Substitutions in a minibinder for a gamma carbonic anhydrase family protein

A loop tryptophan is the bulkiest residue at this site on the target, a gamma carbonic anhydrase family protein. The rest of the site combines largely hydrophobic strands with further loops. Nothing here is measured in a lab: every structure is modelled and every effect is a computed prediction.

Target sequence: MIRSYQGKTPKIHPTAWGSEAAYVVGDVEIGEYSSVWPGTVIRGDTIKITLGNYVDIQDNCVLHADSDALYEDYVSLGHGVTSHAKHIKTNCLIGNGATLNDGVILGELSIVASGAVVLEK

Starting binder, 94 residues: DKEVYVLVVLLEDKKGEVKVRVKEFESPNEDLKKAIEENKKEKKKYKRMVIMVIVAKSDFQLEQLYEILEKGGFVFGEESYDVDDVVVDIIELN

Predicted complex (target, then binder):
């Protein structure tokens, strides 16, 4: 499900895949070969959320933020991840059920343990 | 391509030092289940243990995963009083 919010419509590359059961709203960009799985909400209402290429947002994730957010190429979020992260650099793998608080920045090639609560530092 | 089941055991010792154990399996077979249980038996030696079975569905994904494991950092996040059990999880790369 793709929805506009306040005149902003998600821009999703034709090679990307989004489940009908996902909810993508507002100022959201999704790059090449990225995927958004059932039950996921991506909400770019007052800020922009950018997903790069080959980004995998698995089932029942929530992506929001209080400032513009960037998920670089090859980032994977496991099932049920709640993310308010500002910047997730390339090739990060976030384990199922992790929580990324507002402002979190993850360096490239990070593995976040399943169930972890990660705070801004 | 064949799926490869990569057992990744993330370990944080009581001093906060992080270790990782990695082993491949061809399928979610009895050997994988046994390896999981053997690692669980060692939980009391560690402050935290998280077991992640990561399923790589291609040679590229497997290569990508090993780059992460070899060069990357491991993030346990904040300690929770609810994290006394061993987390065991399966994550399929897509």
């Amino acid at each position: 499900m793709i929805r506009s919010y306040q005149g902003k419509t998600p821009k999703i590359h034709p090679t990307a895949w989004g489940s009908e059961a996902a909810y993508v709203v507002g100022d959201v960009e999704i790059g090449e070969y990225s995927s958004v799985w059932p039950g996921t909400v991506i909400r770019g209402d007052t800020i922009k959320i950018t997903l790069g290429n080959y980004v995998d947002i698995q089932d029942n994730c929530v992506l929001h933020a209080d400032s513009d957010a960037l998920y670089e190429d090859y980032v994977s979020l496991g099932h049920g991840v709640t993310s308010h992260a500002k910047h997730i650099k390339t090739n990060c793998l976030i384990g199922n059920g992790a929580t990324l608080n507002d402002g979190v920045i993850l360096g490239e090639l990070s593995i976040v343990a399943s169930g972890a609560v990660v705070l801004e530092k | 391509d064949k799926e490869v089941y990569v057992l990744v055991v993330l370990l944080e010792d009581k001093k906060g030092e992080v270790k990782v154990r990695v082993k491949e399996f061809e399928s979610p077979n009895e050997d994988l289940k046994k390896a999981i249980e053997e690692n669980k038996k060692e939980k009391k030696k560690y402050k935290r243990m998280v077991i992640m079975v990561i399923v790589a569905k291609s040679d590229f994904q497997l290569e990508q995963l090993y780059e992460i494991l070899e060069k990357g950092g491991f993030v346990f996040g904040e300690e929770s009083y609810d994290v006394d059990d061993v987390v065991v999880d399966i994550i399929e790369l897509n």

Each round makes two binder substitutions in the best design so far and is compared with that design. Residues belong to the binder unless marked as the target's.

Round 1. Q: Do valine in place of Gly72 and isoleucine in place of Val75 cost any binding? A: Yes, binding is predicted to fall, so both are dropped. Ile75, in strand 4, keeps valine's backbone hydrogen bonds and packing. Loop residue Val72 makes no steady contact, and neighbouring Gly73 loses its backbone bond to target Leu109, while Leu69 leaves target Ile111. Replacing the flexible glycine may disturb the strand's entry.

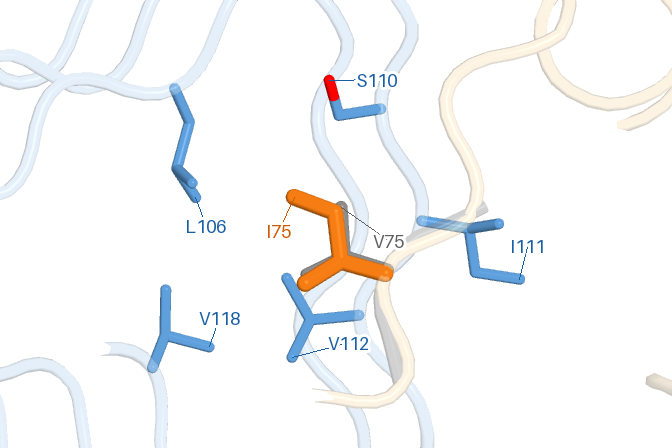
Isoleucine in place of Val75 near target Ile111, Val112 and Val118, with the old side chain gray, the new one orange and target residues blue. Dashes in these pictures mark polar contacts in a single prediction; the text goes by what most predictions agree on, which may be fewer bonds.

Round 2. Q: Could isoleucine in place of Val50 and glutamine in place of Glu92 weaken the interaction? A: Yes, they are expected to weaken it, and neither stays. Position 50, in strand 3, still rests on target Ala113, and the backbone at 92, in strand 5, still bonds to target Gln58. These contacts leave the decline unexplained.

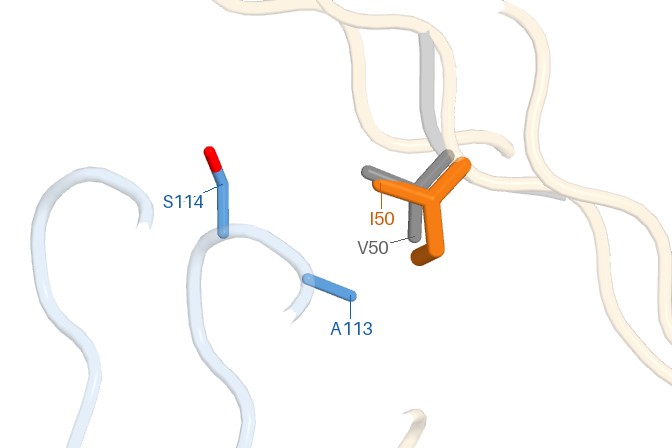
Isoleucine in place of Val50, beside target Ala113 and Ser114.

Round 3. Q: With arginine in place of Phe76 and glutamine in place of Asn94, would binding remain the same? A: No, predicted binding decreases, and the pair is discarded. Loop position 76 only grazes the target either way. Terminal Gln94 still lies against target Trp37 and Asp56 and reaches target Gln58, but bonds to Asp56 through its backbone instead of its side chain. The longer amide may overshoot.

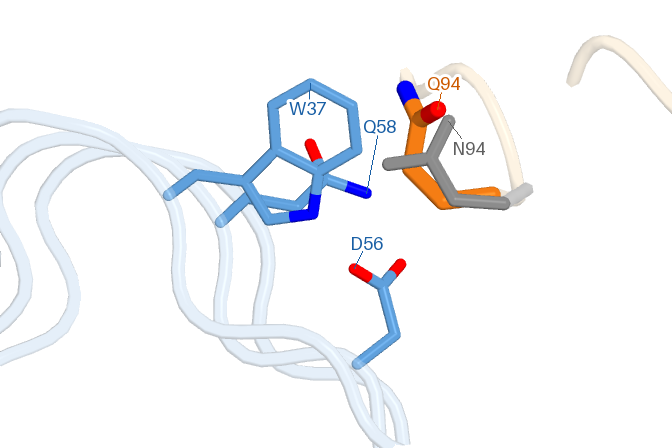
Glutamine in place of Asn94, with target Trp37, Asp56 and Gln58.

Round 4. Q: Which binds more strongly, the best design so far or one with phenylalanine in place of Glu78 and tyrosine in place of Asn94? A: The existing design is predicted to, and it stays. Loop residue Phe78 preserves glutamate's contacts with target Val117 and Leu119. Tyr94 adds packing on target Gln58 but forfeits the hydrogen bond to target Asp56, possibly a poor trade. Ile54 and Gln64 also lose packing.

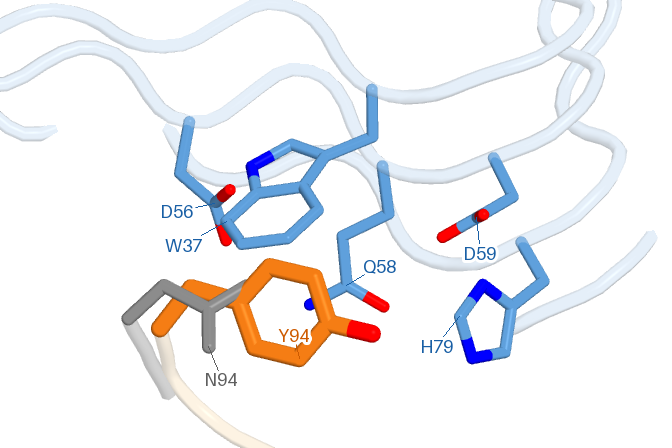
Tyrosine in place of Asn94, near target Trp37, Asp56 and Gln58.

Round 5. Q: What is the binding outcome of threonine in place of Ile68 and tyrosine in place of Leu69? A: A predicted reduction, so neither is kept. In helix 2, Thr68 retains target Leu109 and Ile111 but loses target Asn91, and Tyr69 gives up leucine's contact with target Ile111. More polar side chains probably cover this hydrophobic patch less well.

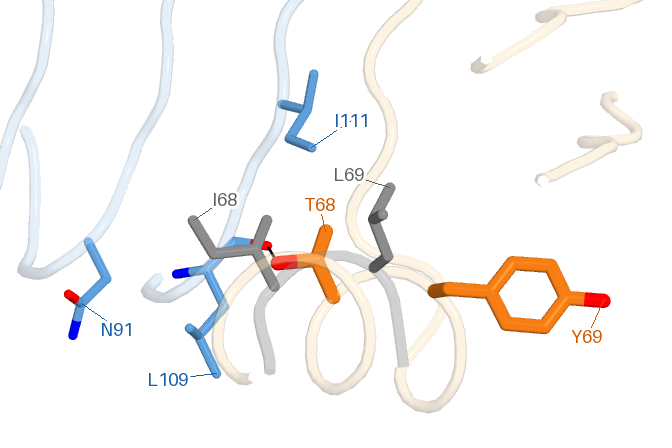
Threonine in place of Ile68 and tyrosine in place of Leu69, with target Asn91, Leu109 and Ile111.

Round 6. Q: Is any binding lost with asparagine in place of Gln64 and isoleucine in place of Phe74? A: No, the model shows a gain, and both carry forward. Asn64, in helix 2, keeps the hydrogen bond to target Asn91 but leaves target Tyr74. Ile74, in strand 4, packs on target Ile111 as phenylalanine did, while Leu69 loses that contact. No new contact explains the gain, though β-branched isoleucine may favor the strand shape.

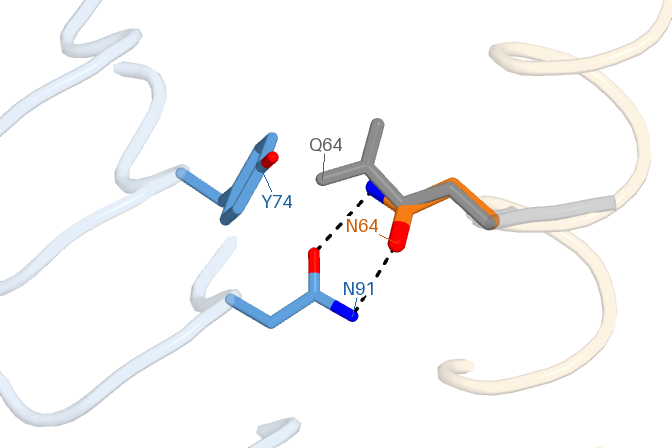
Asparagine in place of Gln64, beside target Tyr74 and Asn91.

Round 7. Q: Might valine in place of Ile54 and valine in place of Ile74 weaken the interaction? A: Unlikely; they are predicted to strengthen it, and both are adopted. Val54, in strand 3, still meets target Leu93, and Val74 still meets target Ile111. Leu10 now reaches target Ile111 too, and Asn64 gains a backbone bond to target Asn91. Smaller side chains may let the surfaces settle closer.

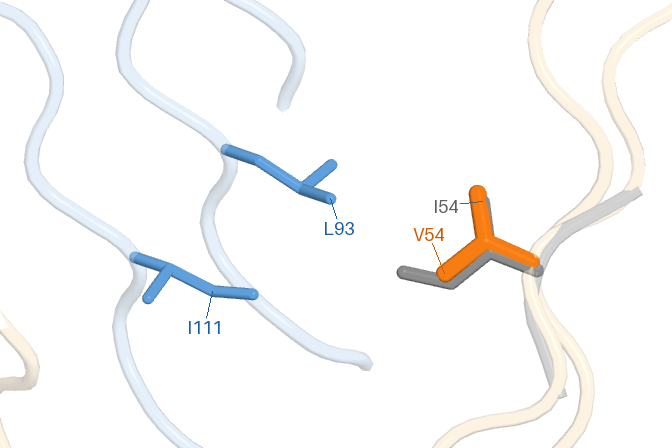
Valine in place of Ile54, with target Leu93 and Ile111.

Round 8. Q: If tryptophan in place of Met52 and valine in place of Phe60 were the only differences, would binding hold steady? A: Yes, predicted binding is about the same, and neither is adopted. In strand 3, methionine touches target Ile111; tryptophan spreads onto target Leu93, Gly95, Val112 and Ala113 and hydrogen-bonds to target Ser114. However, helix residue Val60 loses target Tyr74, and Asn64, Ile91 and Asn94 shed contacts. Gains and losses may cancel.

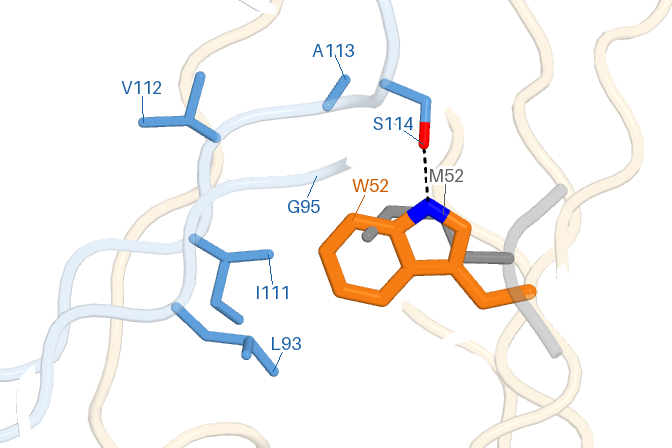
Tryptophan in place of Met52, among target Leu93, Gly95, Ile111, Ala113 and Ser114.

Round 9. Q: How does a design with isoleucine in place of Val87 and glutamate in place of Leu93 rank against the best so far? A: Its predicted binding is weaker, so it is set aside. Both loop positions only brush the target, 87 at Ser114 and 93 around Asp56. Glutamate may be repelled by that aspartate, and Asn64 loses its backbone bond to target Asn91.

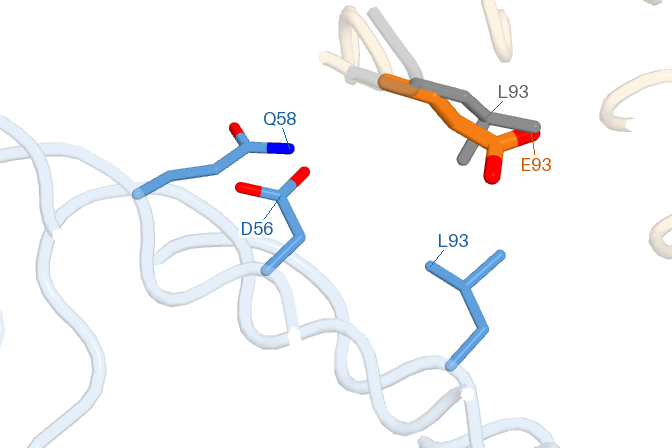
Glutamate in place of binder Leu93, near target Asp56, Gln58 and Leu93.

Round 10. Q: What happens to binding with alanine in place of Val54 and serine in place of Asn64? A: A large predicted reduction, and both are rejected. Ala54 no longer holds target Leu93, nor Ser64 target Asn91, while Leu10, Ile68 and Ile91 lose packing. These side chains seem too short to fill their places.

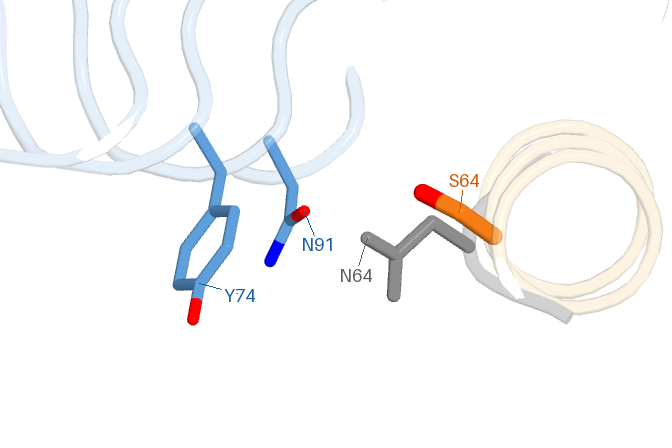
Serine in place of Asn64, with target Tyr74 and Asn91.

Round 11. Q: Do arginine in place of Phe60 and threonine in place of Gly73 cost any binding? A: No, predicted binding improves, and both join the design. Arg60 packs on target Tyr74 as phenylalanine did. In strand 4, Gly73 at this stage bonds only to target Ile111, whereas Thr73 also pairs with the backbone of target Leu109, although Lys71 leaves that residue. Threonine plausibly steadies the strand, but arginine may share the credit.

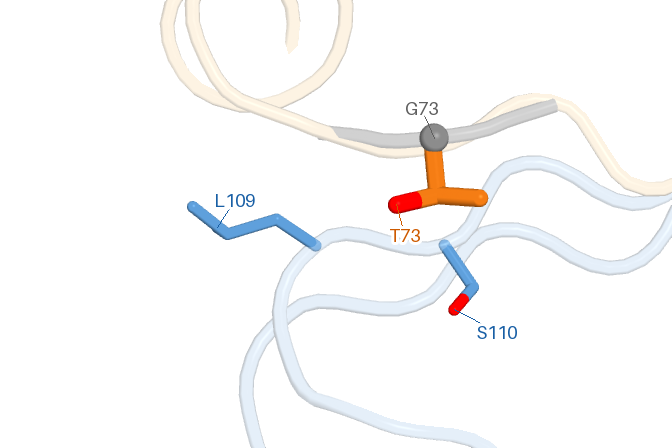
Threonine in place of Gly73, beside target Leu109 and Ser110.

Round 12. Q: Could aspartate in place of Glu67 and arginine in place of Glu78 weaken the interaction? A: Unlikely; it is expected to stay similar, and the design is left unchanged. The shorter Asp67, in helix 2, only skims target Leu109, where glutamate packs. Arg78 keeps the backbone bond to target Val117 and shifts its packing there from target Leu119. A backbone bond may explain why reversing the charge is tolerated.

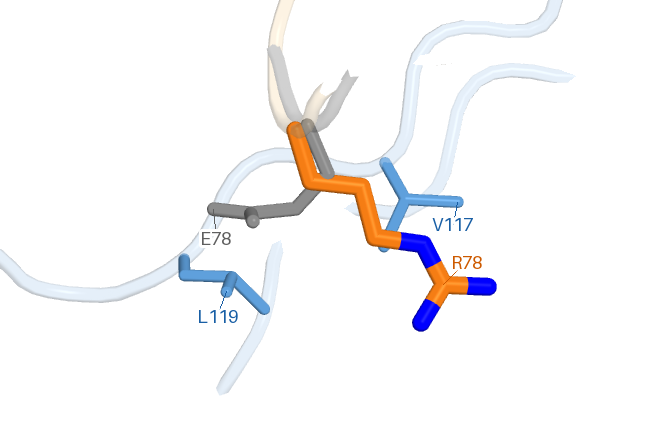
Arginine in place of Glu78, with target Val117 and Leu119.

Round 13. Q: With isoleucine in place of Phe76 and aspartate in place of Leu93, would binding stay the same? A: No, it falls sharply in the model, and neither is retained. Ile76 stays marginal, while Asp93 loses leucine's light contacts. Asn94 loses its side-chain bond to target Asp56, and Leu10 and Asn64 also lose contacts. As in round 9, an acid near that aspartate may be unfavorable.

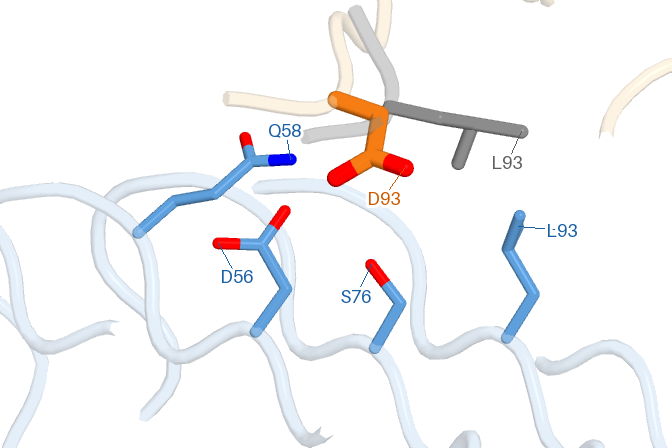
Aspartate in place of binder Leu93, near target Asp56, Gln58, Ser76 and Leu93.

Round 14. Q: Which is stronger, the best design so far or one with valine in place of Phe76 and phenylalanine in place of Glu78? A: The existing design has stronger predicted binding and remains. Position 76 still grazes target Ala113 and Ala116, and 78 keeps target Val117 and Leu119. Leu10 slips off target Ile111, but the contacts otherwise explain little.

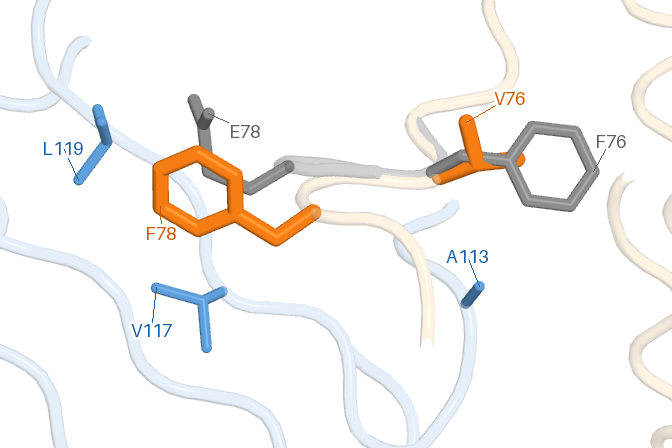
Valine in place of Phe76 and phenylalanine in place of Glu78, with target Ala113, Val117 and Leu119.

Round 15. Q: What is the binding outcome of phenylalanine in place of Leu10 and leucine in place of Val75? A: A steep predicted reduction, so both are dropped. Phe10, in strand 1, keeps target Ile111 and Ala113. Leu75 keeps its backbone bonds but loses target Val118, and Met52 moves from target Ile111 to Ala113. The extra bulk may distort the central packing, despite new hydrogen bonds from Arg60 and Tyr81.

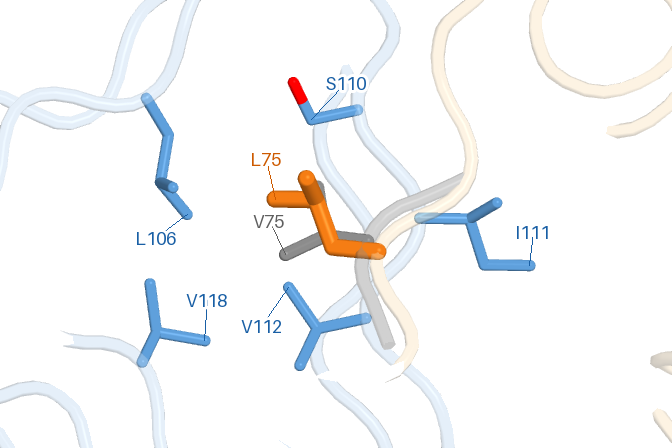
Leucine in place of Val75, near target Ile111, Val112 and Val118.

Round 16. Q: Is any binding lost with arginine in place of Asn64 and arginine in place of Glu67? A: Yes, a loss is predicted, and neither stays. Arg67 still lies on target Leu109. Arg64 touches target Asn91 without asparagine's backbone bond, and Leu10, Val54 and Ile68 lose packing. The long side chains may shift the helix.

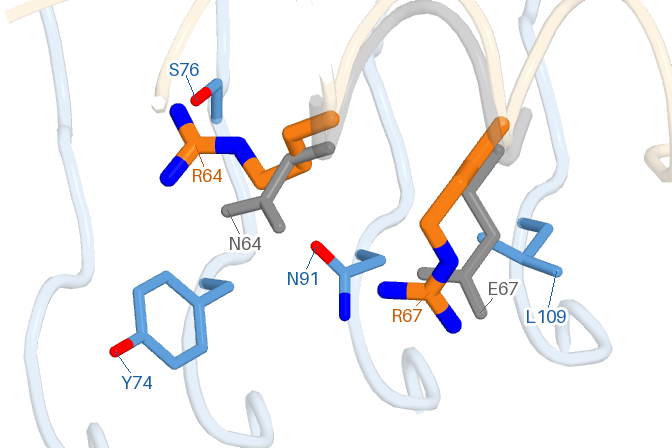
Arginine in place of both Asn64 and Glu67, with target Tyr74, Asn91 and Leu109.

Round 17. Q: Might arginine in place of Asn64 and arginine in place of Asn94 weaken the interaction? A: Yes, the prediction is weaker, and both are discarded. Arg64 now packs on target Tyr74 and bonds to target Asn91 through its side chain. Arg94 forms a salt bridge with target Asp59 but loses asparagine's hydrogen bonds to target Asp56, which the new bridge may not repay.

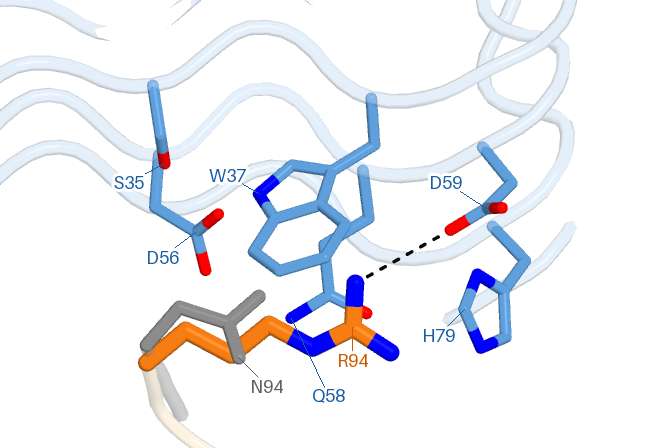
Arginine in place of Asn94, near target Trp37, Asp56, Gln58 and Asp59.

The best design overall comes from round 11 and carries Val54, Arg60, Asn64, Thr73 and Val74. Its modelled interface is confident, and its predicted binding is far better than the start's.

Final sequence: DKEVYVLVVLLEDKKGEVKVRVKEFESPNEDLKKAIEENKKEKKKYKRMVIMVVVAKSDRQLENLYEILEKGTVVFGEESYDVDDVVVDIIELN

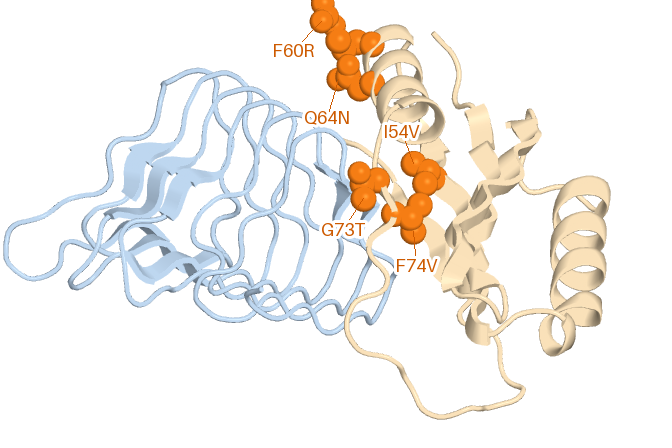
The final complex, target pale blue and binder pale orange, with side chains that differ from the start as orange spheres.

Because substitutions come in pairs, preferences at single positions remain inferences. The predictions favor a binder strand that pairs with the backbone of target Leu109, Ile111 and Ala113, using compact β-branched residues: Thr73, Val74 and Val75. Around it, they favor moderate hydrophobic side chains at 10, 50, 52, 54 and 68, covering target Leu93, Leu109, Ile111 and Ala113.

At the polar margins, they favor asparagine at 64 against target Asn91, asparagine at 94 against target Trp37 and Asp56, and arginine at 60 on target Tyr74. Asp89, never varied, bonds to target Asn96 and Ser114. They disfavor designs with larger residues at 75 or 94, acids at 93, replacements for Phe76, phenylalanine at 78, arginine at 64, or alanine at 54 together with serine at 64.